A tyrosine sits between the two active-site cysteines of this bacterial glutaredoxin, within the patch covered by a designed antibody Fv. All structures here are modeled, and every effect on binding is a prediction rather than a measurement.

Target sequence: MPKAEVKIYTTDYCPYCKKAKSLLASKGLKYEEIDITNDPDTRSKLVQMTGRNTVPQIFINSKHIGGYTDLERDNMSGHLDLLLNEQESES

Starting antibody: VH: QVQLVETGGGLVQPGGSLRLSCEASEIPISDHDMTWVRQAPGKGLEWVSLIEDDGDKYLSDSLKGRFTVSRDNSKNTMNLEMNSLRAGDTAVYYCARIEVGSPLDGDVWGQGTTVTVSS VL: AIQLTQSPSSLSASVGDRVTITCQATHDNMGAINWYQQKPGKAPKLLIYDTDRLQTGVPSRFSGSGFGTTFTFTISSLQPEDIATYFCHQQFRDRLIFGPGTKVEIK

This is the structural model for those sequences.
């Protein structure tokens, strides 16, 4: 059962998408990947929701974390672990 | 601090071969994507090769068949083997860890090693 | 294949001037752009990452912006130490792509 709800928006040619998925996997997280390579409607909604025209874009429990640089920063600061441990203790 | 040091540059005749090495300190080279980038005199930066942290290797299309990239995790080095060298390969060769979003380190570049192909 | 272009290829400006450099990608791959400064005989130095974020230790007169295929790099008030060549950069899959560079000089 998933410990936290993780969504990641990706394209098939995005190198930082691979790194973001690897980081999530290293934390034992299962994630829903939303591939928008050929999905302009979802791309437009993502840009509207985030104000960013870049991938990856990561959401944890419906909260926008940001792109790979934001995920990496949260990981290095310990924020990602705290967020995940909070969800684990509640389940 | 994290450092990358390139060695192995020099003067070589056309058709010759050369092996460049990049030694990393303070980081395990196998944990990072590592790249070679070259710069001909007065020109821009040109990507040469990439080794991803998982060991996958990529070379620029124009250099495939003449250059190979490898790493030796026990020596913490990345290597570039250059064969059938031409005048157009004359450049400064940099090794780099290009890693966006690391707030502490940013990119790490070596100082470069110069390869001169001249008859 | 995706390429990056830059304009202008060179410029000359006075100390205190605002300098703007444009980077154009041939394809919108939703990739961020990095900006590098390179002084003669030195390795490139990262100034801007993720299109618009300032690298630690870089003066605030440097900035970046962009959306889609068009990206800009700005020096709000040119200083003598800013004489350099500036490159945009993007990674596409396993390939690292560099712009041709813009040489900035002081009048």
């Amino acid at each position: 059962m998933p410990k936290a709800e993780v969504k990641i928006y990706t394209t098939d040619y995005c190198p930082y998408c691979k790194k973001a998925k690897s980081l999530l996997a290293s934390k034992g997280l299962k994630y829903e990947e939303i591939d928008i390579t050929n999905d302009p409607d979802t791309r437009s909604k993502l840009v509207q929701m985030t104000g960013r025209n870049t991938v990856p874009q990561i959401f944890i429990n419906s909260k926008h974390i940001g792109g790979y640089t934001d995920l990496e920063r949260d990981n290095m600061s310990g924020h990602l672990d705290l967020l995940l441990n909070e969800q684990e203790s509640e389940s | 601090q994290v450092q990358l040091v390139e060695t192995g540059g020099g003067l070589v005749q056309p058709g010759g071969s050369l092996r460049l090495s990049c030694e990393a300190s303070e980081i395990p080279i196998s944990d990072h994507d590592m790249t070679w980038v070259r710069q001909a005199p007065g020109k821009g930066l040109e990507w040469v090769s990439l080794i991803e942290d998982d060991g996958d290797k990529y070379l620029s299309d124009s250099l495939k068949g003449r250059f190979t990239v490898s790493r030796d995790n026990s020596k913490n080095t990345m290597n570039l083997e250059m064969n059938s060298l031409r005048a157009g390969d004359t450049a400064v060769y940099y090794c780099a860890r290009i890693e966006v979003g690391s707030p502490l380190d940013g990119d790490v570049w070596g100082q470069g090693t110069t390869v001169t192909v001249s008859s | 294949a995706i390429q990056l272009t830059q304009s202008p290829s060179s410029l000359s400006a006075s100390v205190g001037d605002r300098v703007t450099i444009t980077c154009q990608a041939t394809h919108d791959n939703m990739g961020a752009i990095n900006w590098y400064q390179q002084k003669p005989g030195k390795a490139p130095k990262l100034l801007i990452y993720d299109t618009d974020r300032l690298q630690t230790g870089v003066p605030s007169r440097f900035s970046g912006s962009g959306f889609g295929t068009t990206f800009t790099f700005t020096i709000s008030s040119l200083q003598p130490e800013d004489i350099a060549t500036y490159f945009c950069h993007q990674q596409f899959r396993d390939r690292l792509i560099f712009g041709p560079g813009t040489k900035v000089e002081i009048k």

Numbering runs sequentially along each chain, not by an antibody scheme. Antibody residues are marked heavy or light, and the rest belong to the target. At the start, CDR-H3 lies against Tyr16 and Met76, acidic heavy-chain residues face Lys18 and Lys19, and the light chain covers Tyr13 and the loop from Arg52 to Val55. Each variant is compared with its parent, the best design so far.

Do light N29I and light G31R leave binding intact?

Prediction: No, they impair it severely, and the parent stays. In CDR-L1, light Asn29 rests against Tyr13 and light Gly31 grazes Thr54. The variant cannot be placed reliably on the target, so there are no new contacts to explain the loss.

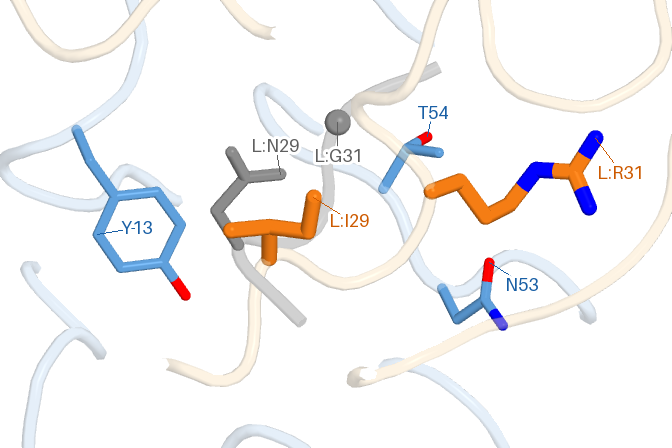
Light G31R and N29I near Tyr13, Asn53 and Thr54, with old side chains gray, new ones orange and target residues blue. In every panel, a dashed line is a polar contact in that particular model; the discussion ignores those that don't recur across predictions.

Is binding impaired by heavy E99R?

Prediction: Not at all; it is enhanced, and the substitution is kept. Heavy Glu99 in CDR-H3 holds a negative charge near Glu72, whereas arginine forms a salt bridge with it. Turning repulsion into attraction probably helps, although light Asp52 loses its bridge to Arg52.

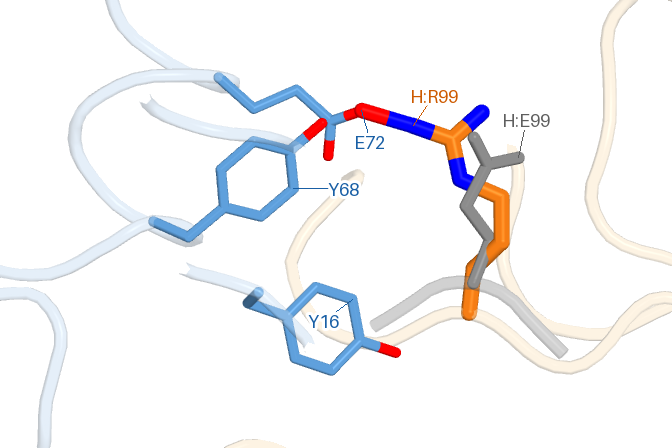
Heavy E99R with Tyr16, Tyr68 and Glu72.

If we swap in light Q91D and light R93F, does the antibody hold onto the target any differently?

Prediction: Yes, it holds on better, and both are carried forward. In CDR-L3, light Gln91 lies against Pro15, while the new aspartate touches Tyr16 and hydrogen-bonds to it. Light Phe93 gives up the arginine's bonds to Asp12 but keeps the packing and backbone hydrogen bond with Tyr13, a suitable neighbor for an aromatic ring. Either substitution could account for the gain, which comes even though heavy Arg99 loses its Glu72 bridge and heavy Val100 its Tyr16 packing.

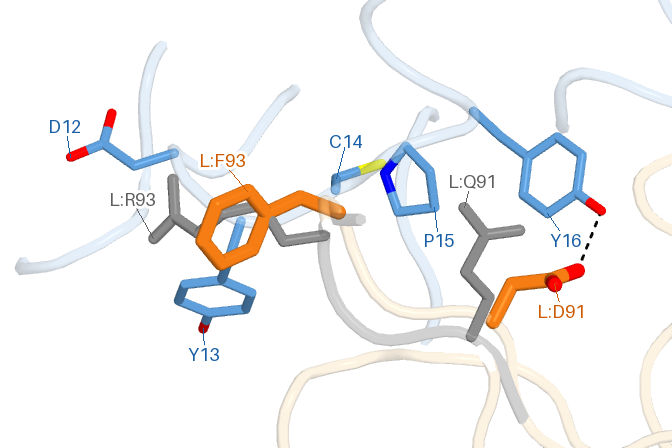
Light Q91D and R93F beside Asp12, Tyr13, Pro15 and Tyr16.

Pick the word for binding after heavy G101M, L104F and D107N plus light L96E: stronger or weaker?

Prediction: Stronger, and this variant becomes the parent. Heavy Gly101 offers a backbone hydrogen bond to Tyr68, whereas methionine lays a flexible nonpolar chain across Tyr16, Tyr68 and Thr69. Heavy Leu104 has no lasting contact in the parent, but phenylalanine reaches Arg73 and Met76. Heavy 107 and light 96 make no consistent contact before or after, so the added packing is the likeliest cause, though no substitution is isolated.

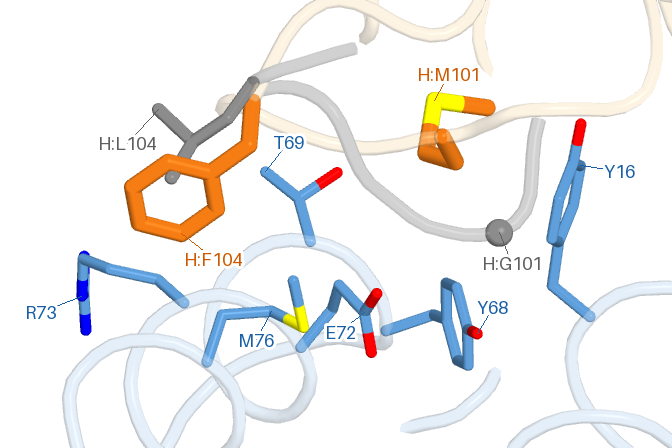
Heavy G101M and L104F near Tyr16, Tyr68, Thr69, Arg73 and Met76, with the old antibody laid onto the new pose.

Do heavy M101G and F104L, with light I33V and F93R, leave binding intact?

Prediction: No, they impair it, and none is kept. Heavy Gly101 only brushes Tyr68, and heavy Leu104 meets Glu72 and Arg73 but not Met76. Light Arg93 preserves the Tyr13 contacts while bringing a positive charge near Lys18, and light 33 has no regular partner in either form. Lost packing and added repulsion may both contribute.

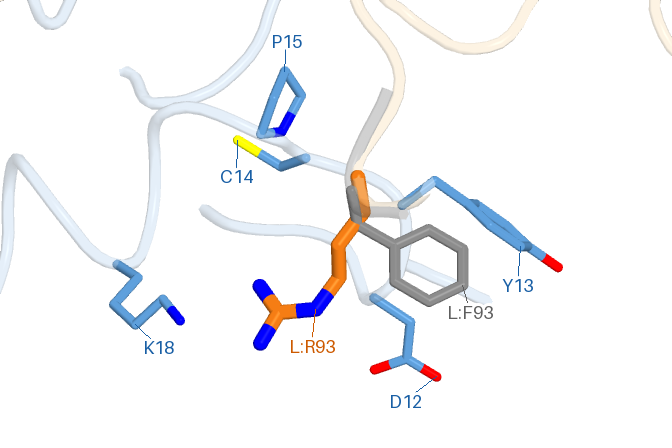
Light F93R with Asp12, Tyr13 and Lys18.

Is binding impaired by heavy V100M and light R53N?

Prediction: Yes, greatly, so the parent stands. Heavy Val100 makes a backbone hydrogen bond to Tyr16, while methionine merely skims Tyr16 and Thr69. In CDR-L2, light Arg53 lies along Thr69 and forms a salt bridge with Asp70, and the shorter, neutral asparagine does neither. Those contacts may be worth more than relief from the nearby positive charges of Arg52 and Arg73.

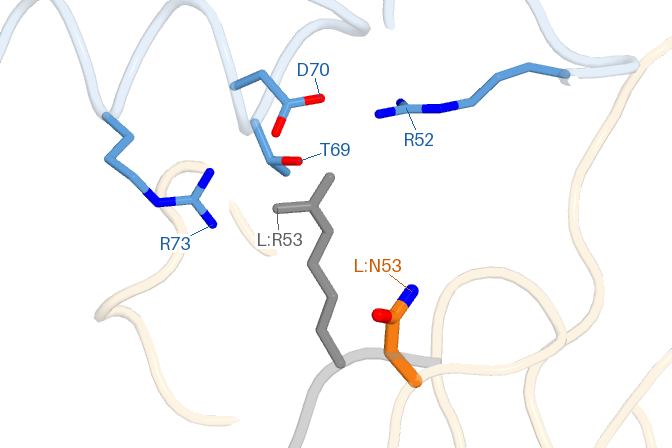
Light R53N with Arg52, Thr69, Asp70 and Arg73.

With heavy I98L, V100P, P103I and F104I swapped in, does the antibody's hold change?

Prediction: Yes, it loosens, and the variant is dropped. Heavy 98 remains at the fringe of Tyr16, and heavy Pro100 loses the backbone hydrogen bond to that tyrosine. Heavy Ile103 contacts Thr69 where proline meets Arg73, and heavy Ile104 keeps Met76 but also leaves Arg73. Heavy Met101 slips off Tyr16 too, suggesting a reshaped CDR-H3 that its new hydrogen bonds to Tyr68 and Glu72 cannot make up for.

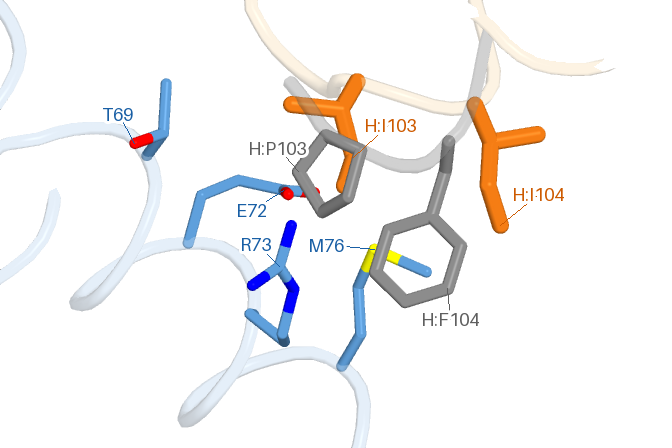
Heavy P103I and F104I beside Thr69, Glu72, Arg73 and Met76.

Which describes binding with heavy D56L and light R53S: stronger or weaker?

Prediction: Weaker, and neither is retained. Heavy Asp56 in CDR-H2 pairs with Lys18, which the uncharged leucine hardly reaches. Light Ser53 gives up the arginine's contacts with Thr69 and Asp70. Each substitution removes a salt bridge, so the cost cannot be assigned to one alone.

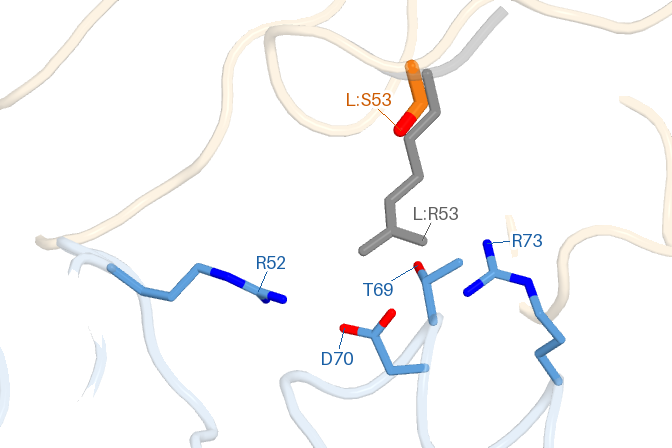
Light R53S near Arg52, Thr69, Asp70 and Arg73.

Do heavy R99K and P103V leave binding intact?

Prediction: No, they impair it, and the parent is unchanged. In this parent, heavy Arg99 rests on Pro15 and Tyr16. Lysine stays on Tyr16 and adds a backbone hydrogen bond, but lets go of Pro15. Heavy 103 shifts from Arg73 to Met76, and heavy Met101 loses Tyr16. Since charge is conserved, altered shape is the more plausible cause.

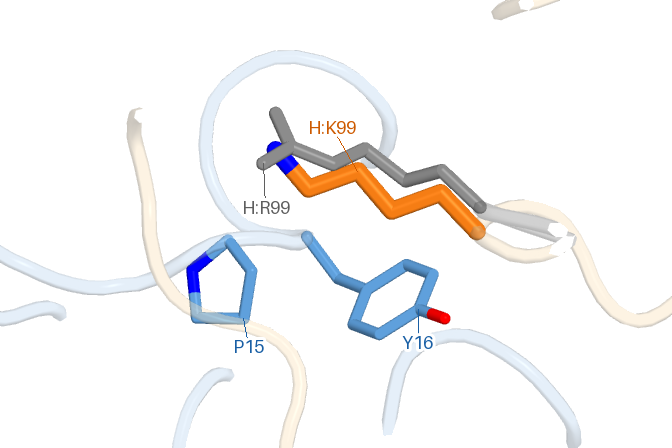
Heavy R99K beside Pro15 and Tyr16.

Is binding impaired by heavy F104Q together with light G31N, Y49L and D50T?

Prediction: Yes, severely, and all are discarded. Heavy Gln104 scarcely meets Arg73, whereas phenylalanine covers Arg73 and Met76. Light Thr50 lacks the aspartate's hydrogen bond to Thr69, and light 31 and 49 lose their faint contacts with Thr54 and Thr69, respectively. The backbone hydrogen bond from light Met30 to Val55 also disappears, perhaps because replacing the adjacent glycine disturbs CDR-L1.

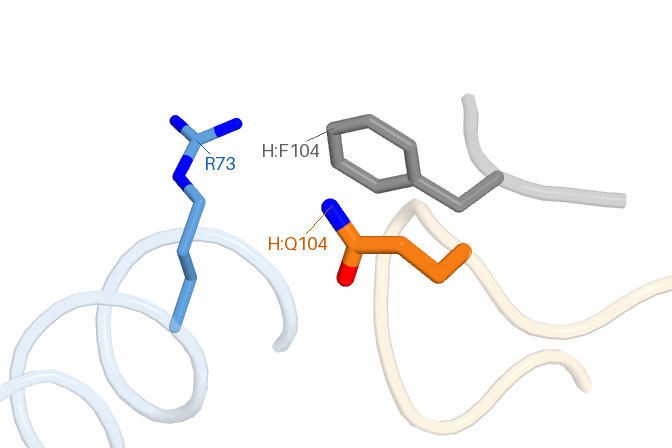
Heavy F104Q beside Arg73, with the old antibody laid onto the new pose.

If we swap in light R53T alone, does the antibody hold on any differently?

Prediction: Yes, its hold is far weaker, so the arginine stays. Threonine keeps neither the Asp70 salt bridge nor the Thr69 packing. The effects spread, as light Asp50 loses its hydrogen bond to Thr69, heavy Arg99 leaves Pro15 and heavy Met101 leaves Tyr16 for other contacts. This single substitution shows that light Arg53 matters in the models despite its positive neighbors, probably because it has the length and charge to engage Asp70.

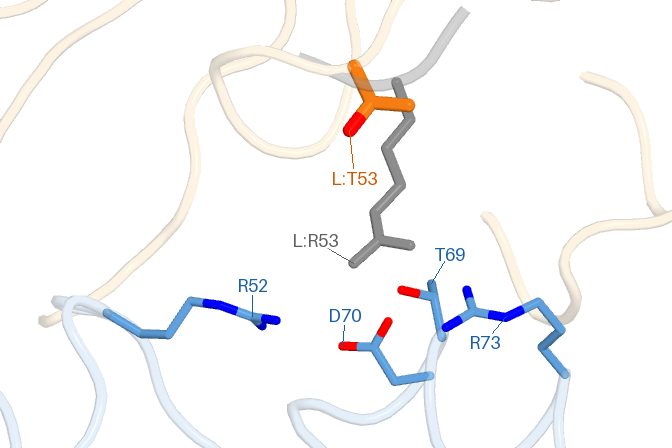
Light R53T with Arg52, Thr69, Asp70 and Arg73.

Pick the word for binding with heavy P103D and light A32L: stronger or weaker?

Prediction: Much weaker, and the pair is set aside. Locally both look attractive, since heavy Asp103 turns packing against Arg73 into a salt bridge, and light Leu32 reaches Pro15 where alanine only grazes Thr54. However, light Asp28 and light Met30 lose their hydrogen bonds to Asn53 and Val55, and heavy Met101 leaves Tyr16. The bulkier leucine may displace CDR-L1, or losing proline may loosen CDR-H3.

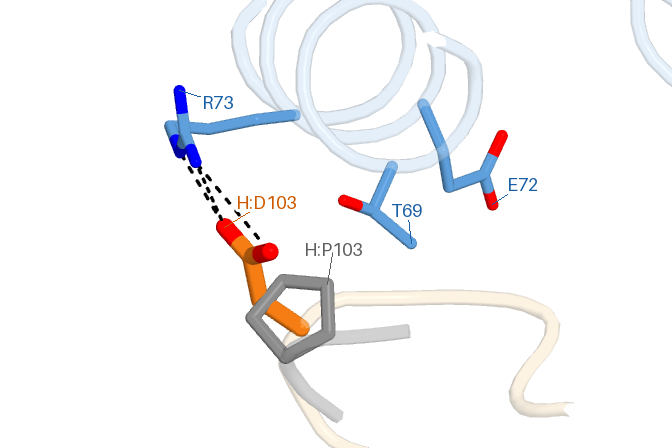
Heavy P103D near Thr69, Glu72 and Arg73.

Does heavy D33Q leave binding intact?

Prediction: No, it impairs binding, and the aspartate remains. Heavy Asp33 in CDR-H1 forms a salt bridge with Lys19, while neutral glutamine makes only glancing contact. The bridge from heavy Asp56 to Lys18 goes as well, suggesting that this pair of lysines is best met by negative charge.

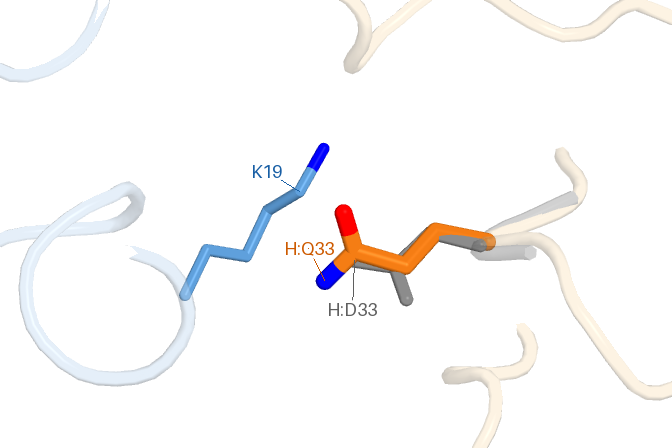
Heavy D33Q beside Lys19.

Is binding impaired by heavy R99F and light R53K?

Prediction: Yes, and neither is adopted. Heavy Phe99 keeps Pro15 and Tyr16 and adds Lys19, while light Lys53 retains the Asp70 bridge and trades Thr69 packing for a hydrogen bond. These direct contacts do not explain the decline. The cause may lie elsewhere, as heavy Asp56 loses its Lys18 bridge, light Phe93 loses its backbone bond to Tyr13, and light Asp50 approaches the similarly charged Asp70.

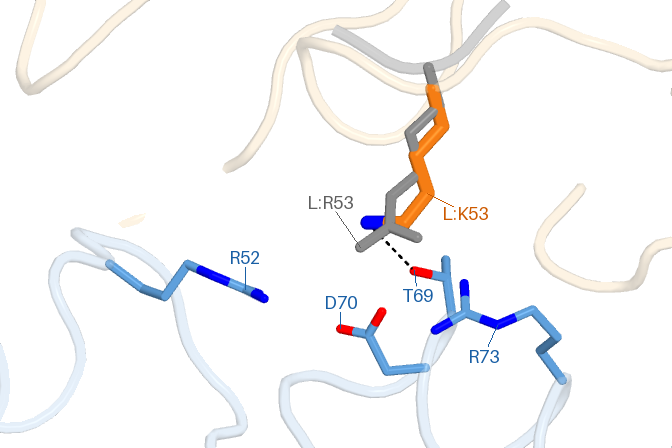
Light R53K near Arg52, Thr69, Asp70 and Arg73.

If we swap in heavy D33L and P103T with light D50T and R53G, does the hold change?

Prediction: Yes, it weakens sharply, and the parent is retained. Heavy Leu33 loses the Lys19 bridge, light Thr50 the Thr69 hydrogen bond, and light Gly53 both Thr69 and Asp70. Heavy Thr103 exchanges Arg73 packing for a backbone hydrogen bond to Glu72. That seems too little to offset the loss of polar anchors on both chains.

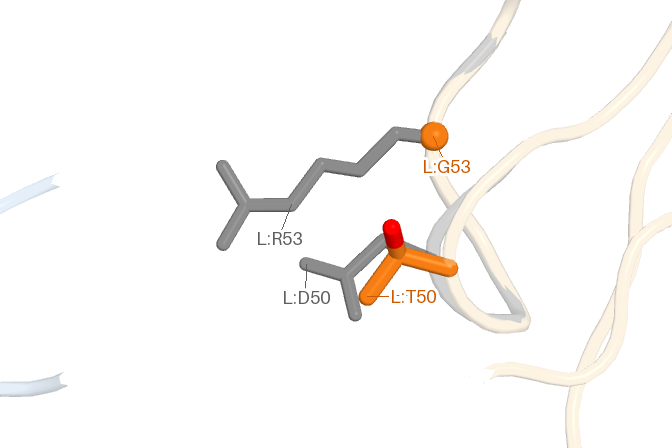
Light R53G and D50T, with the old antibody laid onto the new pose and no target residue near enough to draw.

The best design overall carries heavy E99R, G101M, L104F and D107N with light Q91D, R93F and L96E. It is predicted to bind far better than the start, with a confidently modeled interface.

Final antibody: VH: QVQLVETGGGLVQPGGSLRLSCEASEIPISDHDMTWVRQAPGKGLEWVSLIEDDGDKYLSDSLKGRFTVSRDNSKNTMNLEMNSLRAGDTAVYYCARIRVMSPFDGNVWGQGTTVTVSS VL: AIQLTQSPSSLSASVGDRVTITCQATHDNMGAINWYQQKPGKAPKLLIYDTDRLQTGVPSRFSGSGFGTTFTFTISSLQPEDIATYFCHQDFFDREIFGPGTKVEIK

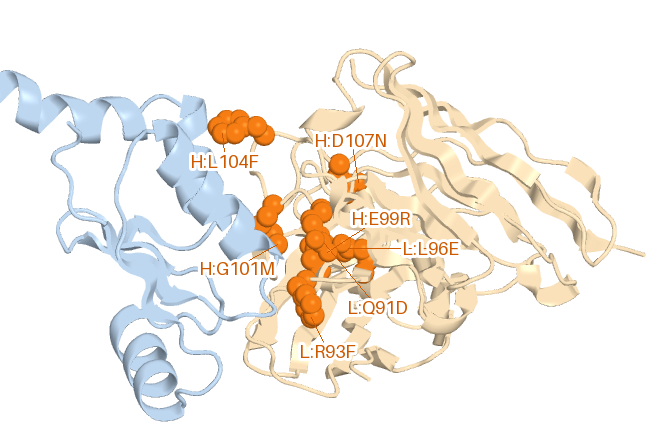
The final complex, with the target pale blue, the antibody pale orange and side chains that differ from the start as orange spheres.

The predictions favor broad packing around Tyr16 and the helix bearing Tyr68 to Met76. Heavy Arg99 lies over Pro15 and Tyr16, flexible heavy Met101 spans Tyr16, Tyr68 and Thr69, and the rings of heavy Pro103 and Phe104 cover Arg73, the latter reaching Met76 too. Light Asp91 and heavy Val100 hydrogen-bond to Tyr16, while aromatic light Phe92 and Phe93 meet Tyr13. Light Met30 nestles against the loop ending at Val55, and variants with larger residues at neighboring light 31 or 32 fare poorly. Most of these preferences are inferred from grouped substitutions.

Single substitutions give the clearest guidance, and it concerns charge. The models favor arginine at light 53 opposite Asp70, arginine over glutamate at heavy 99, and an acid at heavy 33, which joins the acids of CDR-H2 in facing Lys18 and Lys19. They argue against short neutral residues at light 53, an acid at heavy 99 near Glu72, and new contacts gained at the expense of the backbone hydrogen bonds to Val55 and Tyr13.